# A helical minibinder against a phage transglycosylase domain

A tryptophan, followed along the chain by an alanine and a phenylalanine, marks the binding site on this target, a transglycosylase SLT domain-containing protein from an uncultured Caudovirales phage. All structures and binding effects described here were computed rather than measured, and they may be mistaken.

Target sequence: MTAVLAMAVASVVANPVPEAWVDAVEHVESGGRNISGDKGKAAGVFQFWSVAWADCSKVRAKAGLPVHPYHKATDRKVAREYARTWLTYLRNRLTIEIGRPASAAETWLAYNLGLTGFKAVGYQWAFVPSDKFSKALTIQQLANKKK

Starting binder: NVDKAELRALEKTLEKLVALVRKLVNGEDVDEDELKALKDEFKRQLEKIVGNGGDLDSVDGKKVKTYMKNFELMQLL

The binder had 77 residues, so every residue numbered 100 or above belongs to the target. Binder helix 1 ran from Phe127, past Trp125, toward Gln140 and Asn144. Helix 3 lay beside it, facing the stretch from Ala126 to Ser134. Each round edited the best design so far and was compared with it.

## Helix 3 near target Phe127

Round 1 made Tyr67Phe, and predicted affinity was lower. Tyr67 had rested against target Phe127, whereas the variant could not be placed reliably. Only a hydroxyl separates these side chains, so that group seemed to matter, although the contacts did not show why. Tyrosine stayed.

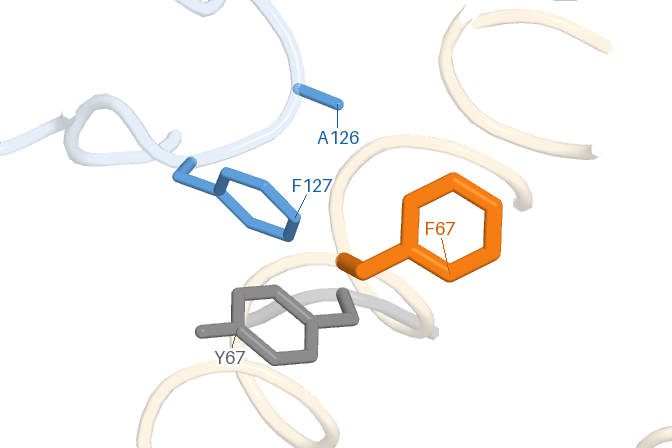
Tyr67Phe, with the old side chain in gray, the new one in orange, and target Ala126 and Phe127 in blue. Dashes in these pictures mark polar contacts in a single prediction; the description keeps to bonds found in a majority of the models.

In round 2, Asn70Phe was predicted to be strongly deleterious. Asn70 had hydrogen-bonded to Ser130 and the backbone of Ala126 and Val128, while touching Ala126 and Phe133. No dependable binding arrangement emerged for the variant. A phenyl ring cannot replace an amide's hydrogen bonds, and it was probably too bulky as well.

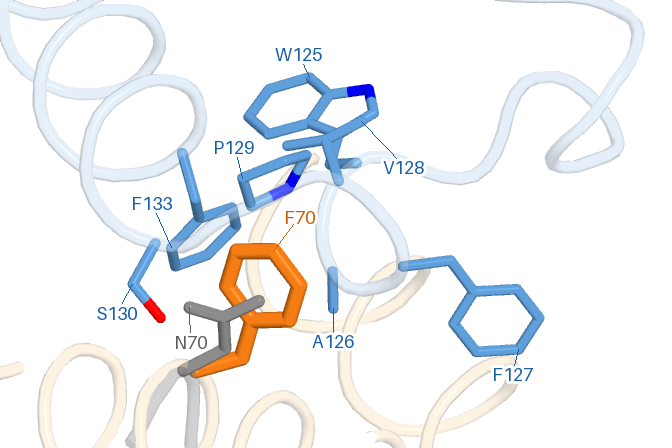
Asn70Phe, laid onto the earlier design's pose, with target Trp125 through Ser130 and Phe133.

## Helix 1 across the aromatic patch

Round 3 combined Glu15Val/Val18Ile, and the modelled interaction got stronger. Val15 lay against Gln124 and Phe127, as glutamate had. Ile18 kept the contacts with Trp125 and Ala126 and also reached Phe133. More nonpolar surface plausibly suited these aromatic rings, but neither edit could be credited alone. Both were carried forward.

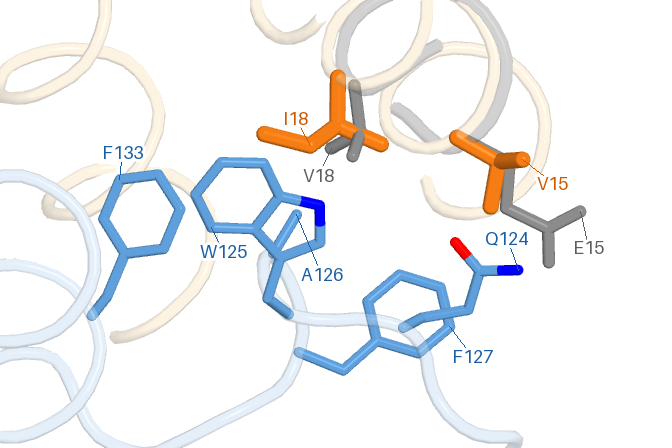
Glu15Val/Val18Ile with target Gln124, Trp125, Ala126, Phe127 and Phe133.

With Val21Leu in round 4, predicted affinity was lower. Valine had only grazed target Leu137, and the longer leucine did no more. The contacts left the loss unexplained, and Val21 stayed.

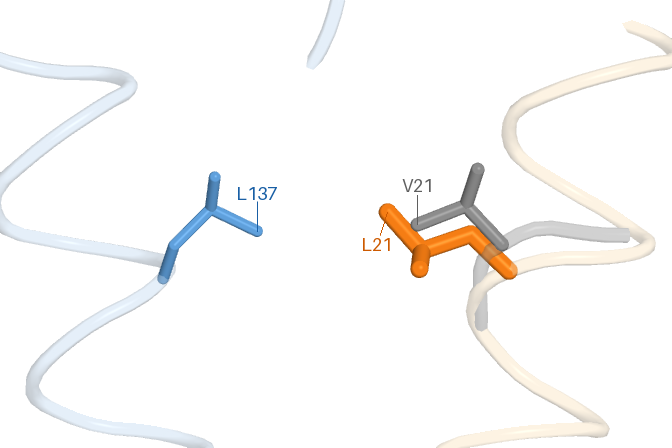
Val21Leu beside target Leu137.

## The edges of the interface

Leu77Phe, in round 5, was predicted to be neutral. At the binder's tail, leucine had just brushed Leu137 and Gln141. Phenylalanine settled against both, and binder Val25 gained a contact with Gln141. The added contact brought no clear advantage, and the edit was not retained in this round.

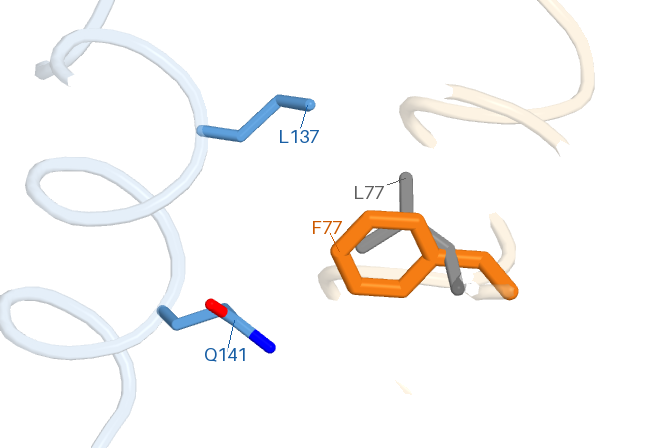
Leu77Phe with target Leu137 and Gln141.

Round 6 introduced Thr66Phe, and the modelled interaction got much weaker. Thr66 had skimmed the target from Phe127 through Ser130, while the variant's placement was uncertain. Light contact need not mean spare room: a large ring here may have crowded the loop that Asn70 engaged.

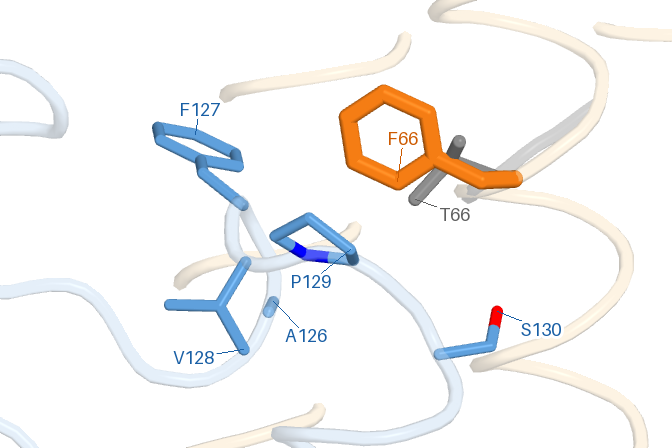
Thr66Phe beside target Ala126 through Ser130.

Val25Ile followed in round 7 and was predicted to be beneficial. Like valine, Ile25 touched Gln140 and made a backbone hydrogen bond to Asn144, but it also reached Gln141. Glutamine has a nonpolar stem below its amide, which the extra carbon may have helped to cover. Ile25 joined the best design so far.

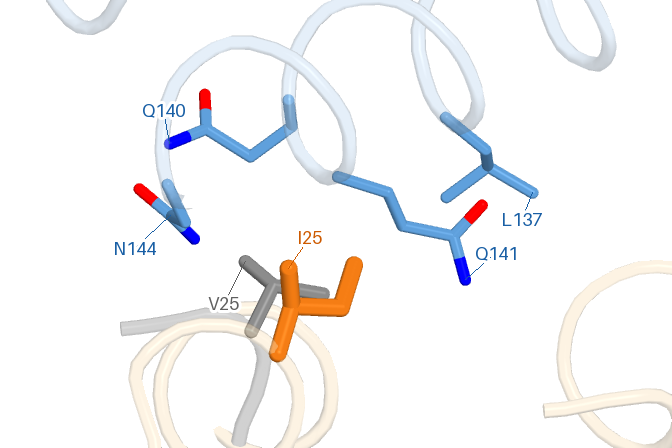
Val25Ile with target Leu137, Gln140, Gln141 and Asn144.

In round 8, Asn26Ser left predicted affinity essentially unchanged. Both residues hydrogen-bonded to target Asn144, suggesting that either small polar side chain could serve at this edge. Asn26 was kept.

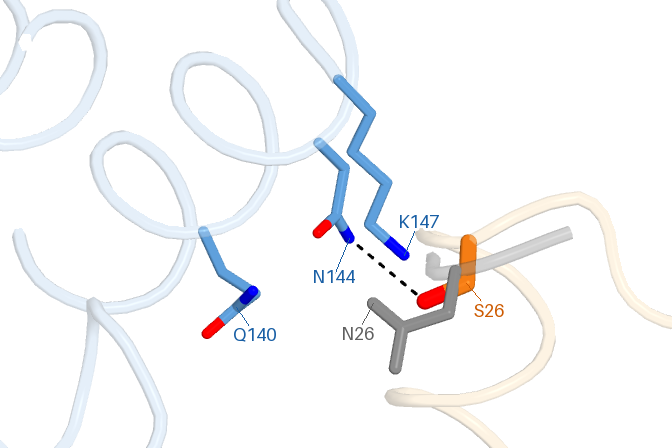
Asn26Ser with target Gln140, Asn144 and Lys147.

## Around target Ser130

Round 9 tried Asn70Gln, and predicted affinity was far lower. Asparagine had bonded to Ser130 and the nearby backbone, but the glutamine variant gave no trustworthy model of the complex. Glutamine carries the same amide on a chain one carbon longer, so reach or flexibility probably mattered alongside chemistry.

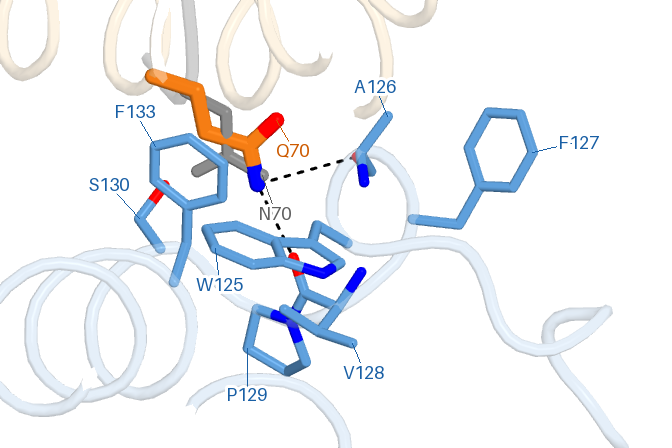
Asn70Gln with target Trp125 through Ser130 and Phe133.

The edit in round 10, Lys69Leu, was predicted to be deleterious. Lysine and leucine both leaned on target Ser130, so the contacts offered no explanation. A flexible, charged side chain may suit this polar neighbourhood better than a branched, greasy one. Lys69 remained.

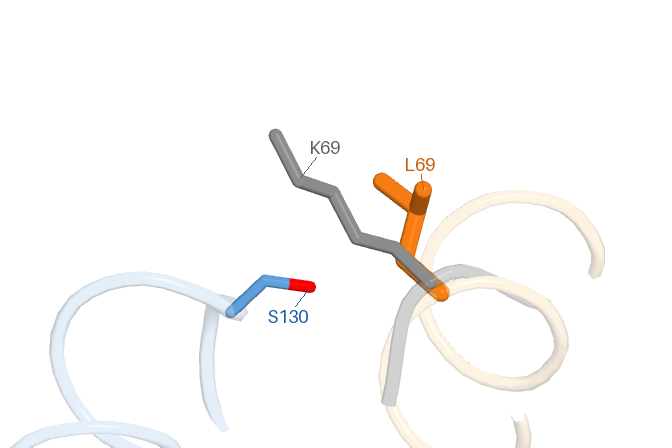
Lys69Leu beside target Ser130.

## Along the target helix from Ser130 to Gln141

Round 11 returned to Leu77Phe, and the modelled interaction got stronger. Leu77 by then rested on Leu137, and phenylalanine covered both Leu137 and Gln141. The only sequence difference from round 5 was Ile25, which also touched Gln141, so the two side chains may have supported each other. An edit's value can depend on its neighbours. Phe77 was carried forward.

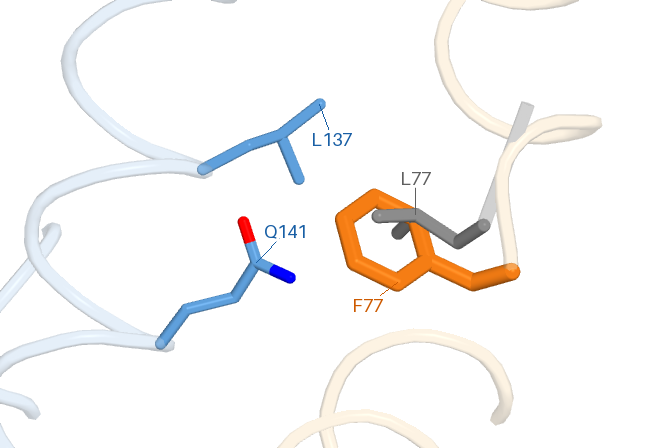
Leu77Phe next to target Leu137 and Gln141.

After Leu73Arg in round 12, predicted affinity was much lower. Leucine had sat against Phe133 and Ser134, whereas arginine kept only Phe133. Besides losing that fit, the edit probably placed a charge where it was partly shielded from water and had no acidic partner.

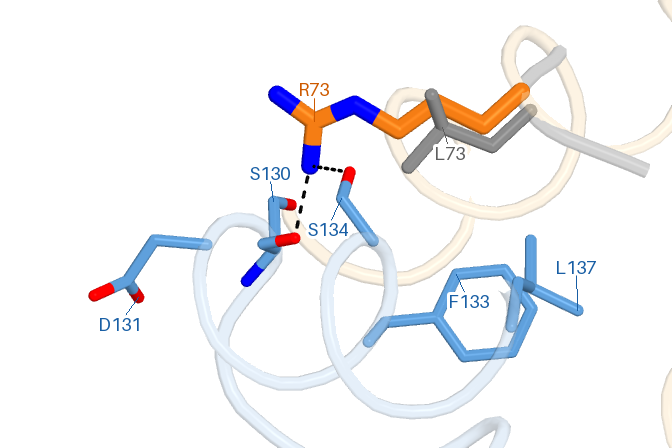
Leu73Arg with target Ser130, Asp131, Phe133, Ser134 and Leu137.

## Both binder helices around Trp125, Phe127 and Phe133

Round 13 paired Val15Ser/Leu73Trp, a combination predicted to be strongly deleterious. Ser15 exchanged valine's packing against Gln124 and Phe127 for a hydrogen bond to Gln124. Trp73 touched Phe133 and Ser134, as leucine had. Uncovering Phe127, forcing in a large indole ring, or both could have been responsible. Neither edit was kept.

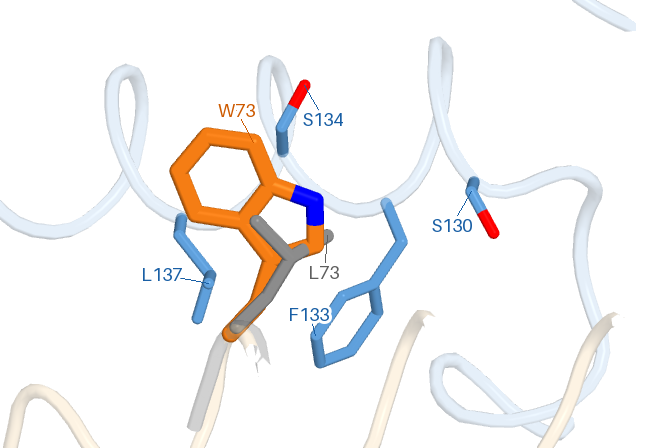
Leu73Trp with target Ser130, Phe133, Ser134 and Leu137.

With Thr66Val in round 14, the modelled interaction stayed about as strong. Valine, close to threonine in shape, made the same glancing contact from Phe127 through Ser130. Together with round 6, this suggested that size mattered more here than the hydroxyl. Thr66 remained.

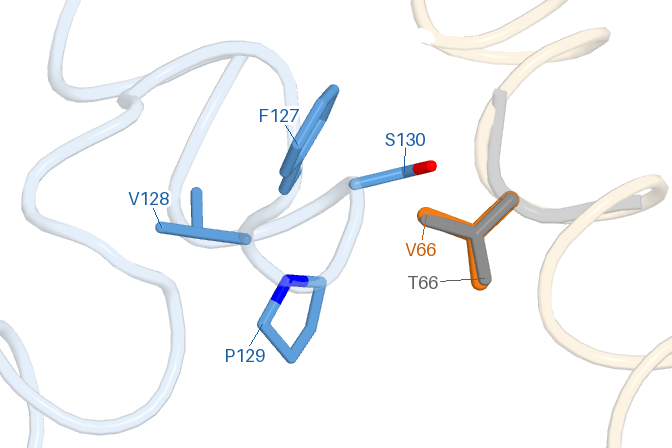
Thr66Val with target Phe127, Val128, Pro129 and Ser130.

Round 15 made Val15Thr/Lys69Phe, and predicted affinity was lower. Both positions loosened their hold: Thr15 only brushed Gln124 and Phe127, and Phe69 scarcely met Ser130. A hydroxyl beside an aromatic ring and a ring beside a serine may each have been a poorer match, but their effects could not be separated.

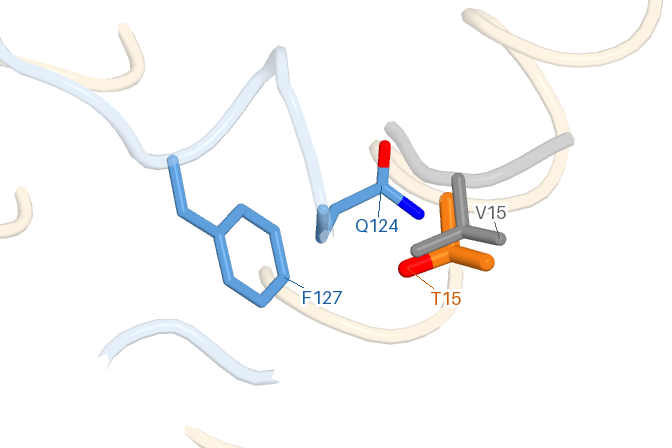
Val15Thr with target Gln124 and Phe127.

In round 16, Val15Asn/Arg22Leu made the modelled interaction far weaker. Asn15 hydrogen-bonded to Gln124 but gave up valine's packing there and against Phe127. Leu22 kept Trp125, added Gln140 and removed a positive charge from beside target Arg100. Those changes at position 22 looked harmless or helpful, so suspicion fell on position 15, although neither edit was tested alone.

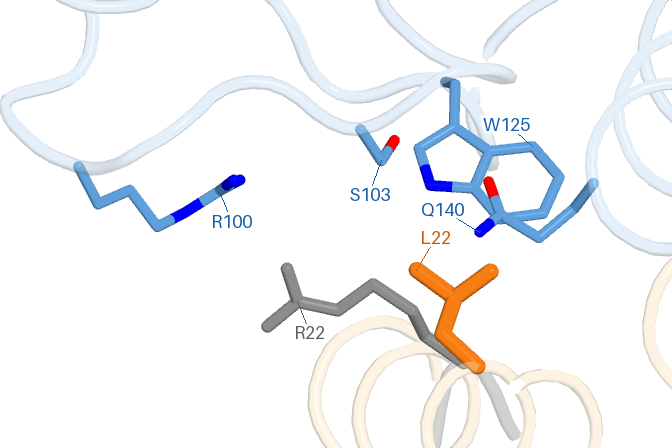
Arg22Leu with target Arg100, Ser103, Trp125 and Gln140.

Val15Ile/Asn70Gln, in round 17, was predicted to be deleterious. Ile15 touched Gln124 but not Phe127, and binder Leu14 also lost Phe127, while Arg22 gained a salt bridge to target Glu106. This time Gln70 kept asparagine's hydrogen bonds and its contact with Phe133. Glutamine could therefore make those bonds, perhaps at the cost of shifting the binder. Why the loss was milder than in round 9 was unclear, and the pair was dropped.

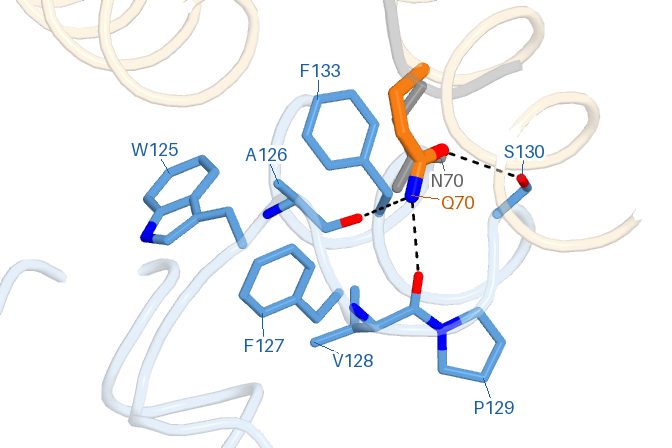
Asn70Gln among target Trp125 through Ser130 and Phe133.

Round 18 combined Ile18Val/Arg22Glu, and predicted affinity was higher. Val18 retained isoleucine's contacts with Trp125, Ala126 and Phe133. Glu22 stayed against Trp125, added Gln140 and ended the pairing of like charges with Arg100, although binder Leu14 lost Phe127. Relief of repulsion was a plausible cause, but no salt bridge to Arg100 appeared and neither edit was isolated. Both were kept.

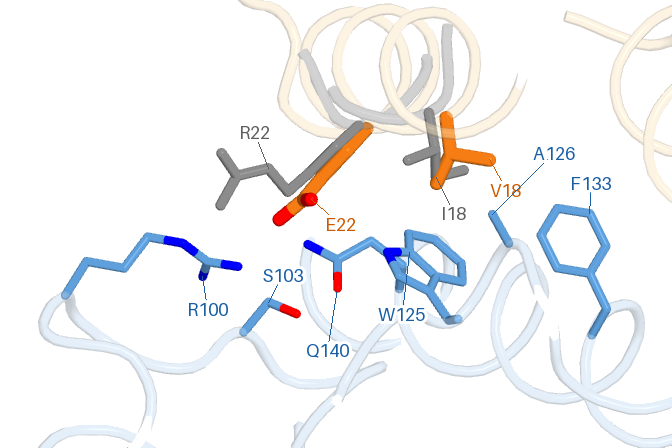
Ile18Val/Arg22Glu with target Arg100, Ser103, Trp125, Ala126, Phe133 and Gln140.

## The whole interface

The design from round 18 was the best overall: NVDKAELRALEKTLVKLVALVEKLINGEDVDEDELKALKDEFKRQLEKIVGNGGDLDSVDGKKVKTYMKNFELMQLF

It differed from the start by Glu15Val/Arg22Glu/Val25Ile/Leu77Phe, position 18 having returned to valine. Its predicted affinity was far higher than that of the starting binder, and its interface was modelled with confidence.

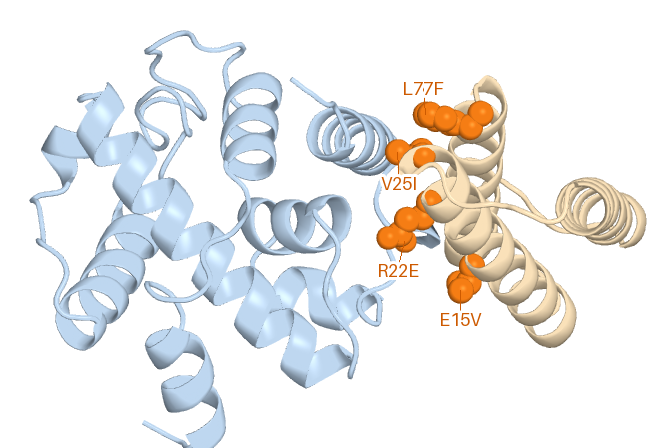
The final complex, with the target in pale blue, the binder in pale orange and the side chains that differ from the start as orange spheres.

The predictions favored a precise polar anchor surrounded by well-fitted nonpolar side chains. On binder helix 3, that anchor was Asn70, bonded to target Ser130 and the backbone of Ala126 and Val128. Around it, they favored tyrosine at 67 against Phe127, lysine at 69 beside Ser130 and leucine at 73 against Phe133. Met74 also met Phe133, but like Glu11 and Leu14 on helix 1, it was never varied.

On helix 1, the favored designs had valine at 15 over Phe127, valine or isoleucine at 18, valine at 21, and glutamate rather than arginine at 22, near target Arg100. Isoleucine at 25, together with phenylalanine at 77 on the tail, covered Leu137, Gln140 and Gln141. Either asparagine or serine at 26 supplied a hydrogen bond to Asn144.

The predictions argued against replacing Asn70, even with glutamine, and against a large ring at 66 or arginine at 73. Polar residues at 15, tryptophan at 73 and phenylalanine at 69 also looked worth avoiding, though that evidence came only from paired edits.